Researcher: How can an antibody grip a site where long, charged side chains surround a little nonpolar surface? The target is a phage tail assembly protein, or possibly one domain of it.

Target sequence: MKYILTKEYEFEGTKYTEVELNIDELTGKDVSAAKRVWAKSGNYSPLMASDSDFCIYLAAKSAKLPVEFMENLPAKDYCAIAQEVSNFLMG

Starting Fv: VH: EVQLVQSGAEVKKPGESLRISCKGSGYKTLHQNYEWVRQMPGKGLEWMGDIYPYNSKTNYSPSFQGHVTISADKSISTAYLQWSSLKASDTAMYYCARGELYDPSIFEYWGQGTLVTVSS VL: DIVMTQTPLSLPVTPGEPASISCKSSQSLLIENAGSSALTWYLQKPGQSPQLLIYWASERASGVPDRFSGSGSGTDFTLKISRVEAEDVGVYYCQNVYEKPWTFGQGTKLEIK

Backbone model:
Amino acid sequence: MKYILTKEYEFEGTKYTEVELNIDELTGKDVSAAKRVWAKSGNYSPLMASDSDFCIYLAAKSAKLPVEFMENLPAKDYCAIAQEVSNFLMG
Amino acid sequence: EVQLVQSGAEVKKPGESLRISCKGSGYKTLHQNYEWVRQMPGKGLEWMGDIYPYNSKTNYSPSFQGHVTISADKSISTAYLQWSSLKASDTAMYYCARGELYDPSIFEYWGQGTLVTVSS
Amino acid sequence: DIVMTQTPLSLPVTPGEPASISCKSSQSLLIENAGSSALTWYLQKPGQSPQLLIYWASERASGVPDRFSGSGSGTDFTLKISRVEAEDVGVYYCQNVYEKPWTFGQGTKLEIK
Repeated sequence: MKYILTKEYEFEGTKYTEVELNIDELTGKDVSAAKRVWAKSGNYSPLMASDSDFCIYLAAKSAKLPVEFMENLPAKDYCAIAQEVSNFLMG
Repeated sequence: EVQLVQSGAEVKKPGESLRISCKGSGYKTLHQNYEWVRQMPGKGLEWMGDIYPYNSKTNYSPSFQGHVTISADKSISTAYLQWSSLKASDTAMYYCARGELYDPSIFEYWGQGTLVTVSS
Repeated sequence: DIVMTQTPLSLPVTPGEPASISCKSSQSLLIENAGSSALTWYLQKPGQSPQLLIYWASERASGVPDRFSGSGSGTDFTLKISRVEAEDVGVYYCQNVYEKPWTFGQGTKLEIK
């Protein structure tokens, strides 16, 4: 899906107005791989599909962008993107 | 396509300085380390250290701390490995590597290696 | 530093036969919340750079044939080749990726006898 940012966003010298989230191309293998790395960082959640930080990790992977891209977004865009992934996994 | 291209082979004498390079392409993020790995002739792989190009933070294996310098120029996506005074025991193949974008602990991308020969 | 110990160091194999390589770590590599161990295997073919083979102890990297498998957890790990082919010749390394320094095993040289 194409997510329109609330404002122009610059990351590592490139300007973005939108983010292509290929959430429907994620597989269970992608989720399991993300879980391993997320856990190795010391994170834990009893319901990962509703954890915004875990969902942002998957969003970055679906967009083929660094996790830091998502972490530095305006808070409204960050939360909206996390919600899209959470809705996809739980819906 | 992700590529790591290292500088060419070097033939040096003891006491000379040297800087070798590893240039990344297709993989432009500043948020993954450049890893350096030594392989002495006929020997195994040894992790030397790394650099996080975003902030230039380095980590060295205790075996290499103080013996080499790792640096980066993030404007040209390049990492460096440097000696101020080479020794014959520095004769080895030197590889750079970078982690997979979403799991930095997996060295998925490797340079072709730089052979450094230090002899009298 | 985590010490990685491989056995055997030299492994001559008849083509078509299985091969097995052991890797032991001086401390557990298990990431408990992941239920997986932070252990990577590489193959370095003659004259080439190392290439990723297995990660997280048992996951095959892209393009790696299914005759390669990794198993084990904690401190004891095994790489198996169900049917060795001539292209499998090279040196196999396990690597600790639990914590820095990212130490390697000594290598196991697989060769055709």

Modeller: All structures and binding changes here come from computation, not experiment. H: and L: mark the antibody's heavy and light chains, unprefixed residues are the target's, and numbering is sequential along each chain.

Researcher: Is H:p.Tyr102Phe + L:p.Ser36Lys + L:p.Arg60Phe stronger or weaker than the start?

Modeller: Much weaker, by prediction. In CDR-H3, Phe keeps most of H:Tyr102's nonpolar contacts but loses Tyr57 and the hydrogen bonds to the Ala60 and Leu65 backbone. L:Lys36 puts positive charge against Arg36, while L:60 stays off the target. No single cause is isolated.

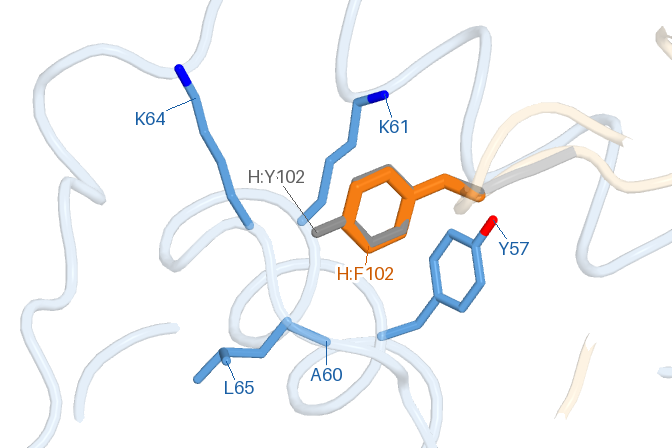
H:p.Tyr102Phe with Tyr57, Ala60, Lys61 and Leu65, old side chain gray, new orange and target residues blue. These views use one predicted model apiece and draw its polar contacts as dashes; the description keeps to bonds found in a majority of the models.

Researcher: Characterise the effect of L:p.Val97Gly.

Modeller: Neutral in the model. This CDR-L3 residue hydrogen-bonds to Lys40 through its backbone, which glycine also does.

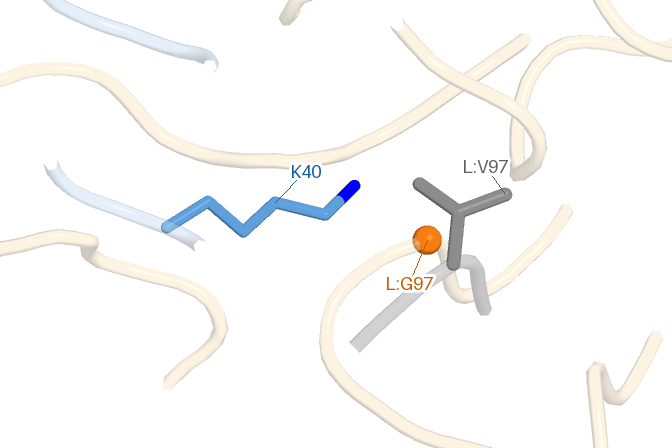
L:p.Val97Gly with Lys40.

Researcher: What does L:p.Glu59Ile do?

Modeller: Predicted binding holds steady. The CDR-L2 salt bridge to Arg36 goes, and isoleucine only grazes that residue. Perhaps the ion pair gains little over being solvated.

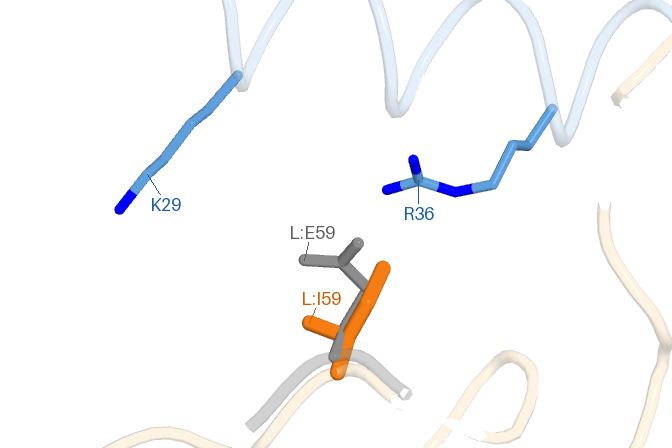
L:p.Glu59Ile with Lys29 and Arg36.

Researcher: Does H:p.Gly99Asp lose affinity?

Modeller: No, it gains predicted affinity and becomes the working design. Neither residue holds onto the target, so direct contacts don't explain it. Aspartate might restrict CDR-H3's shape or complement the site's positive charges.

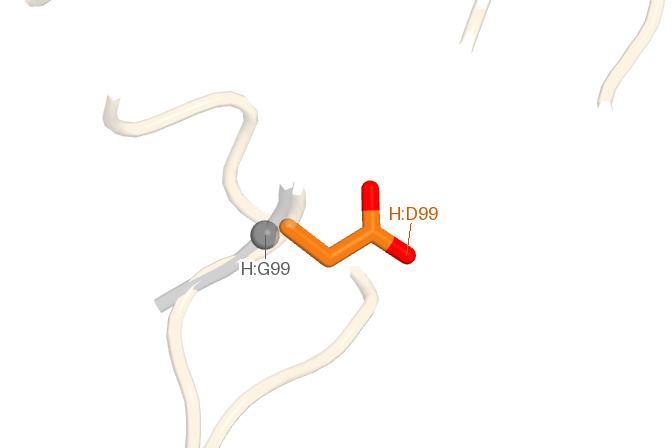
H:p.Gly99Asp, with no target residue close enough to draw.

Researcher: L:p.Ala38Pro + L:p.Tyr98Lys + L:p.Trp102Tyr: good idea or bad?

Modeller: Good, as modelled affinity rises, and all three join the working design. The old residues only brush Lys40. Now L:Pro38 in CDR-L1 rests against it and L:Lys98 bonds to it through the backbone, while L:Tyr102 stays marginal. A closer fit around Lys40 may be the shared reason.

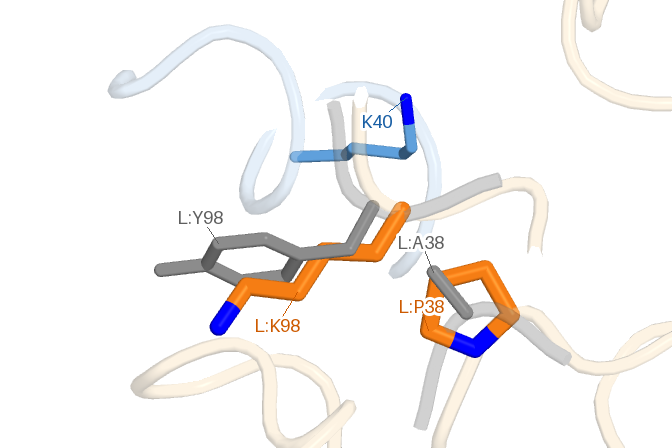
L:p.Ala38Pro + L:p.Tyr98Lys with Lys40.

Researcher: Is H:p.Tyr102Phe alone stronger or weaker than the working design?

Modeller: About on par, computationally. The hydroxyl's bonds disappear, but the ring still lies against Ala60, Lys61, Lys64 and Leu65, and the backbone bond to Tyr57 survives. The first mutant's loss therefore probably involved its light-chain substitutions, although the background differs.

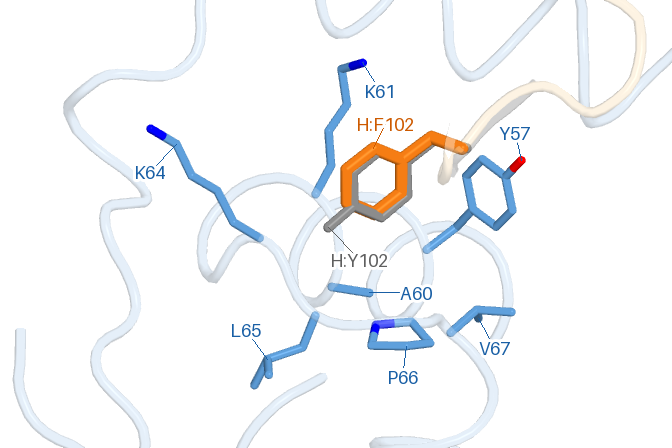
H:p.Tyr102Phe with Tyr57, Ala60, Lys61, Lys64 and Leu65.

Researcher: How would you characterise H:p.Ser105Glu + L:p.Glu32Trp + L:p.Ser36Lys?

Modeller: Very unfavourable for predicted binding. The original residues skim Lys40, Ala39 and Arg36, respectively, and all three replacements are larger. Crowding or repulsion is conceivable, but the mutant cannot be placed reliably, so its contacts are unknown.

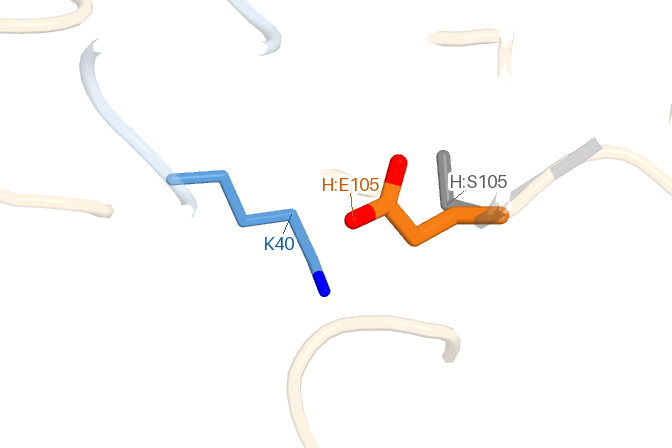
H:p.Ser105Glu with Lys40, overlaid on the working design's pose.

Researcher: What does L:p.Val97Asp do to binding?

Modeller: It weakens it in the prediction. The backbone bond to Lys40 persists, but no salt bridge forms, and heavy-chain contacts around Glu12 and Pro66 rearrange. The carboxylate may shed water without finding a partner.

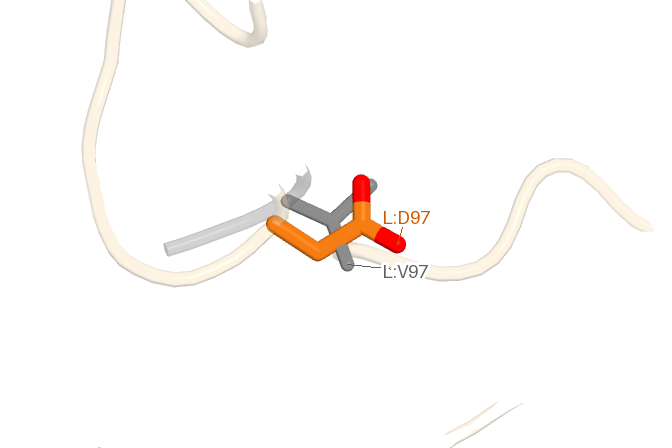
L:p.Val97Asp, with no target residue close enough to draw.

Researcher: Does H:p.Leu101Phe + L:p.Ala34Ser + L:p.Lys98Pro cost affinity?

Modeller: Yes, a large loss is predicted. The substitutions alter residues touching Pro66, Arg36 and Lys40, respectively. Proline removes a backbone NH and could distort CDR-L3, but with no trustworthy model of the complex, that is conjecture.

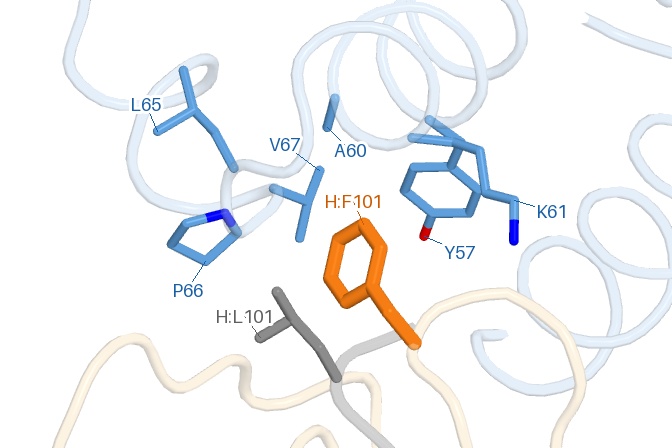
H:p.Leu101Phe with Tyr57, Leu65 and Pro66.

Researcher: Is H:p.Tyr52Val + L:p.Ile31Trp + L:p.Glu32Asp a good idea?

Modeller: No, computed binding drops sharply. Valine cannot make H:Tyr52's hydrogen bond from CDR-H2 to Glu68. L:Trp31 keeps Lys40 but loses Ala39, and L:Asp32 falls out of contact. Other light-chain contacts with Tyr44 and Arg36 also go, so the damage may be spread across both chains.

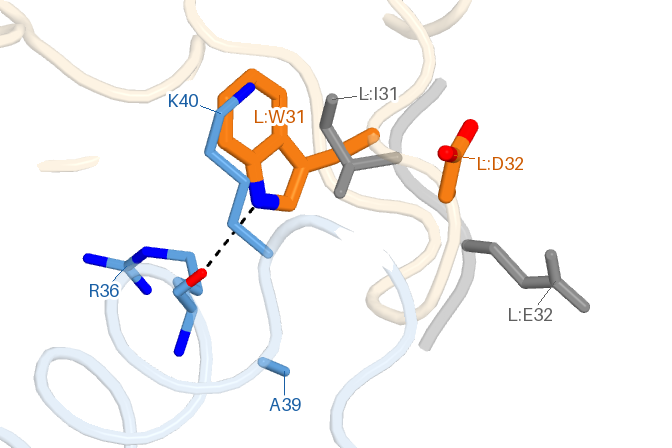
L:p.Ile31Trp + L:p.Glu32Asp with Arg36, Ala39 and Lys40.

Researcher: Does H:p.Asp103Pro bind more strongly or more weakly?

Modeller: Far more weakly, the model suggests. H:Asp103 sits against Val37, and the mutant yields no dependable binding geometry. Proline removes a charge near Arg36 and Lys40 and constrains the backbone beside H:Tyr102; either could matter.

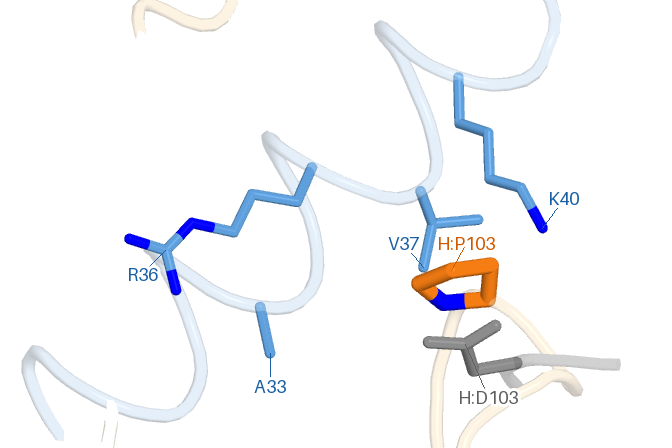
H:p.Asp103Pro with Arg36, Val37 and Lys40.

Researcher: Characterise H:p.Tyr27Thr + H:p.Tyr102Asn + L:p.Pro38Thr.

Modeller: Unfavourable: predicted binding suffers. H:Thr27 loses the tyrosine's contact with Pro66. H:Asn102 bonds to the Leu65 and Val67 backbone but gives up the ring's contacts with Ala60, Lys61 and Lys64. L:Thr38 still touches Lys40, though L:Lys98's bond goes. Lost nonpolar contact is a plausible collective cause.

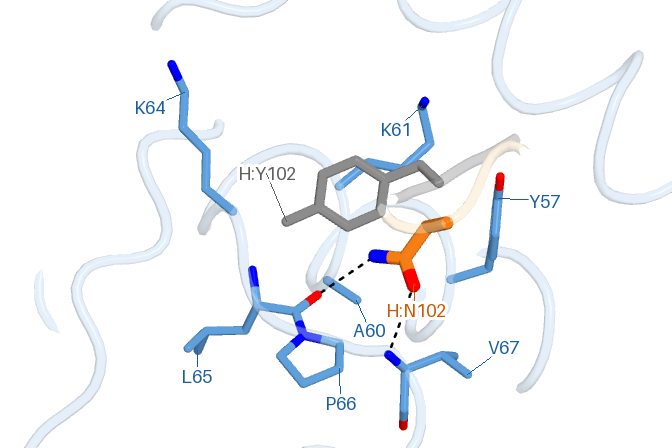
H:p.Tyr102Asn with Tyr57, Ala60, Lys61, Leu65 and Val67.

Researcher: What happens with H:p.Ser105Lys + L:p.Ser36Lys + L:p.Val97Pro?

Modeller: Modelled binding weakens greatly, and the complex is too uncertain to read. The lysines replace serines near Lys40 and Arg36, inviting repulsion, while proline may disturb the backbone that binds Lys40.

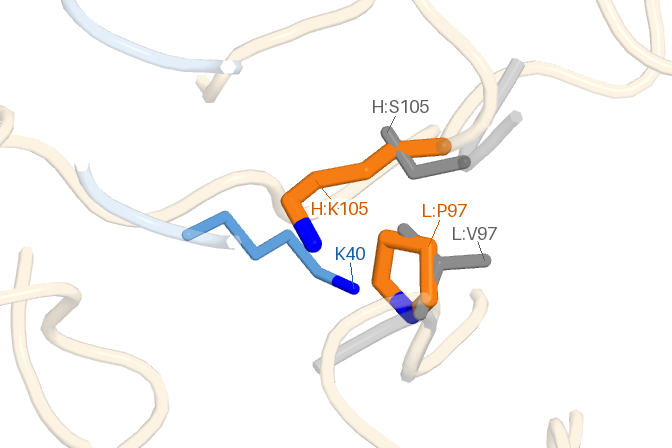
H:p.Ser105Lys + L:p.Val97Pro with Lys40, overlaid on the working design's pose.

Researcher: Does L:p.Pro38Ser lose affinity?

Modeller: Yes, predicted affinity falls. Serine hydrogen-bonds to Lys40 where proline lay against it, but L:Lys98's bond to Lys40 and L:Glu59's salt bridge to Lys29 vanish. Proline's rigid, nonpolar ring seems to suit this spot better.

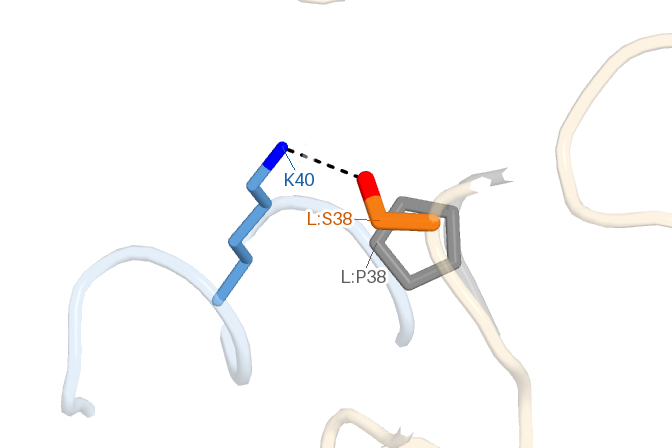
L:p.Pro38Ser with Lys40.

Researcher: L:p.Ile31His: good or bad for binding?

Modeller: Bad, by calculation. Isoleucine in CDR-L1 covers Ala39 and Lys40, whereas histidine keeps only Lys40, as tryptophan did. A branched aliphatic group probably fits this helix better, though heavy-chain contacts also shift.

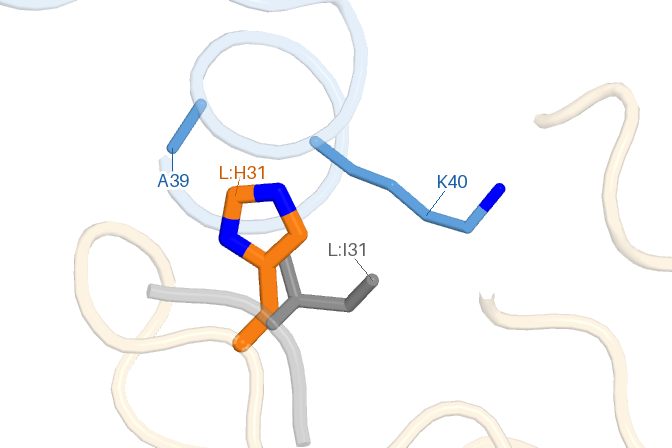
L:p.Ile31His with Ala39 and Lys40.

Researcher: Is H:p.Lys28Phe a stronger or weaker binder?

Modeller: Stronger, as predicted, so it becomes the working design. The CDR-H1 lysine hardly reaches Glu12, whereas phenylalanine settles against Phe11, Leu65 and Pro66, plausibly shielding that hydrophobic patch from water. H:His31 also engages Phe11 and Glu12, as H:Thr29 and H:Leu30 release Glu12.

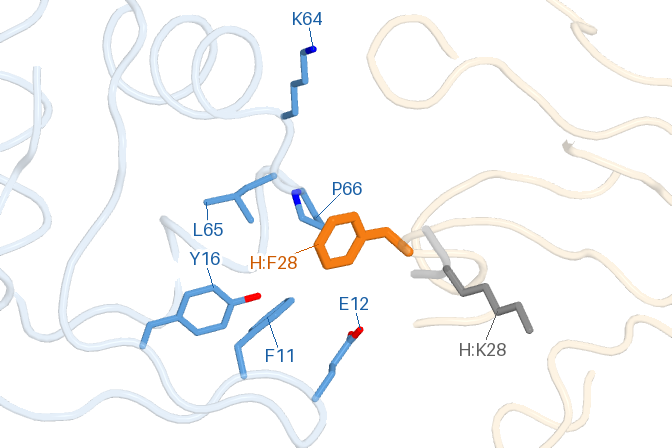
H:p.Lys28Phe with Phe11, Glu12, Leu65 and Pro66.

Researcher: Characterise the reversion L:p.Lys98Tyr.

Modeller: Neutral: computed binding is essentially unaltered. In this background either residue merely brushes Lys40, suggesting that the earlier triple's gain owed little to this lysine.

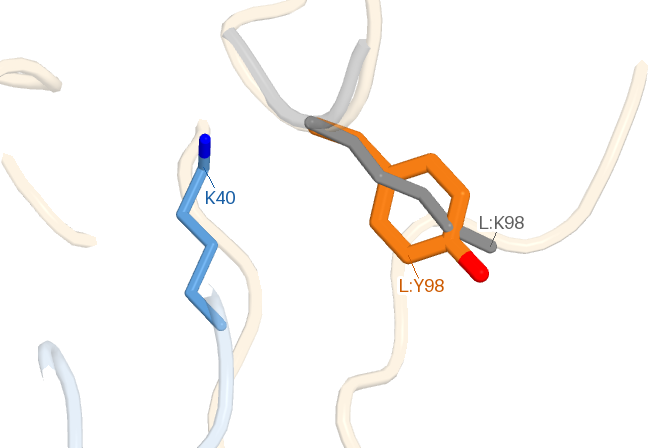
L:p.Lys98Tyr with Lys40.

Researcher: What does H:p.Phe28Leu do?

Modeller: It weakens predicted binding. Leucine fails to hold Phe11, Leu65 or Pro66, and H:His31 loses Phe11 too. Hydrophobicity alone appears insufficient without the ring's reach and flat face.

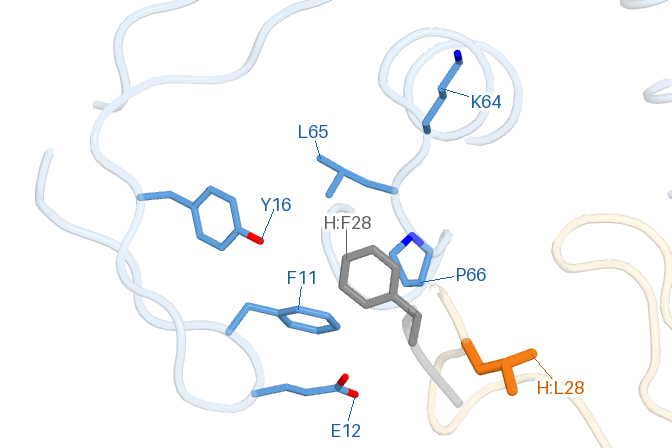
H:p.Phe28Leu with Phe11, Leu65 and Pro66.

Researcher: Which design is best overall?

Modeller: The one carrying H:p.Lys28Phe + H:p.Gly99Asp + L:p.Ala38Pro + L:p.Tyr98Lys + L:p.Trp102Tyr. It is predicted to bind far better than the start, with a confidently modelled interface.

Final Fv: VH: EVQLVQSGAEVKKPGESLRISCKGSGYFTLHQNYEWVRQMPGKGLEWMGDIYPYNSKTNYSPSFQGHVTISADKSISTAYLQWSSLKASDTAMYYCARDELYDPSIFEYWGQGTLVTVSS VL: DIVMTQTPLSLPVTPGEPASISCKSSQSLLIENAGSSPLTWYLQKPGQSPQLLIYWASERASGVPDRFSGSGSGTDFTLKISRVEAEDVGVYYCQNVKEKPYTFGQGTKLEIK

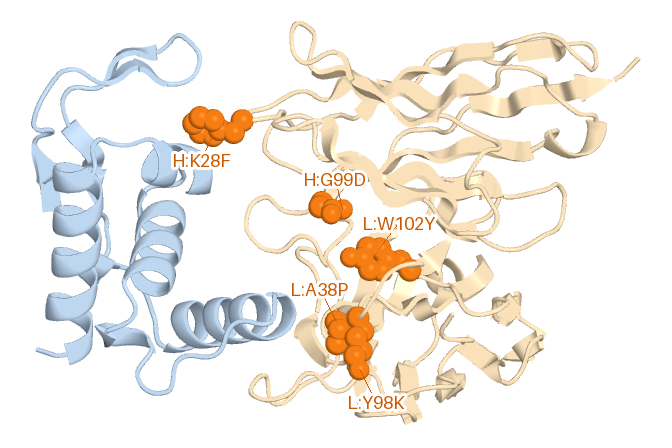
The final complex, target pale blue and binder pale orange, with side chains changed from the start as orange spheres.

Researcher: So what does this target want?

Modeller: The predictions favour aromatic rings flanking Leu65: phenylalanine at H:28, reaching Phe11 and Pro66, and tyrosine or phenylalanine at H:102, along Ala60 and Lys61. Around Lys40 they favour compact nonpolar residues, L:Ile31 and L:Pro38, with L:97's backbone supplying a hydrogen bond. They also favour aspartate at H:99, for unclear reasons, and at H:103 over proline.

H:His31, H:Tyr52 and H:Tyr54 hydrogen-bond to the polar stretch of Glu12, Glu68 and Asn72, and L:Trp56 meets Arg36 and Lys40, though none is tested alone. L:Glu59's salt bridge and H:Tyr102's hydroxyl look dispensable.

The models argue against leucine at H:28, histidine at L:31, serine at L:38 and aspartate at L:97. Lysine at L:36 and proline at L:97 or L:98 are suspect too, but appear only in combinations.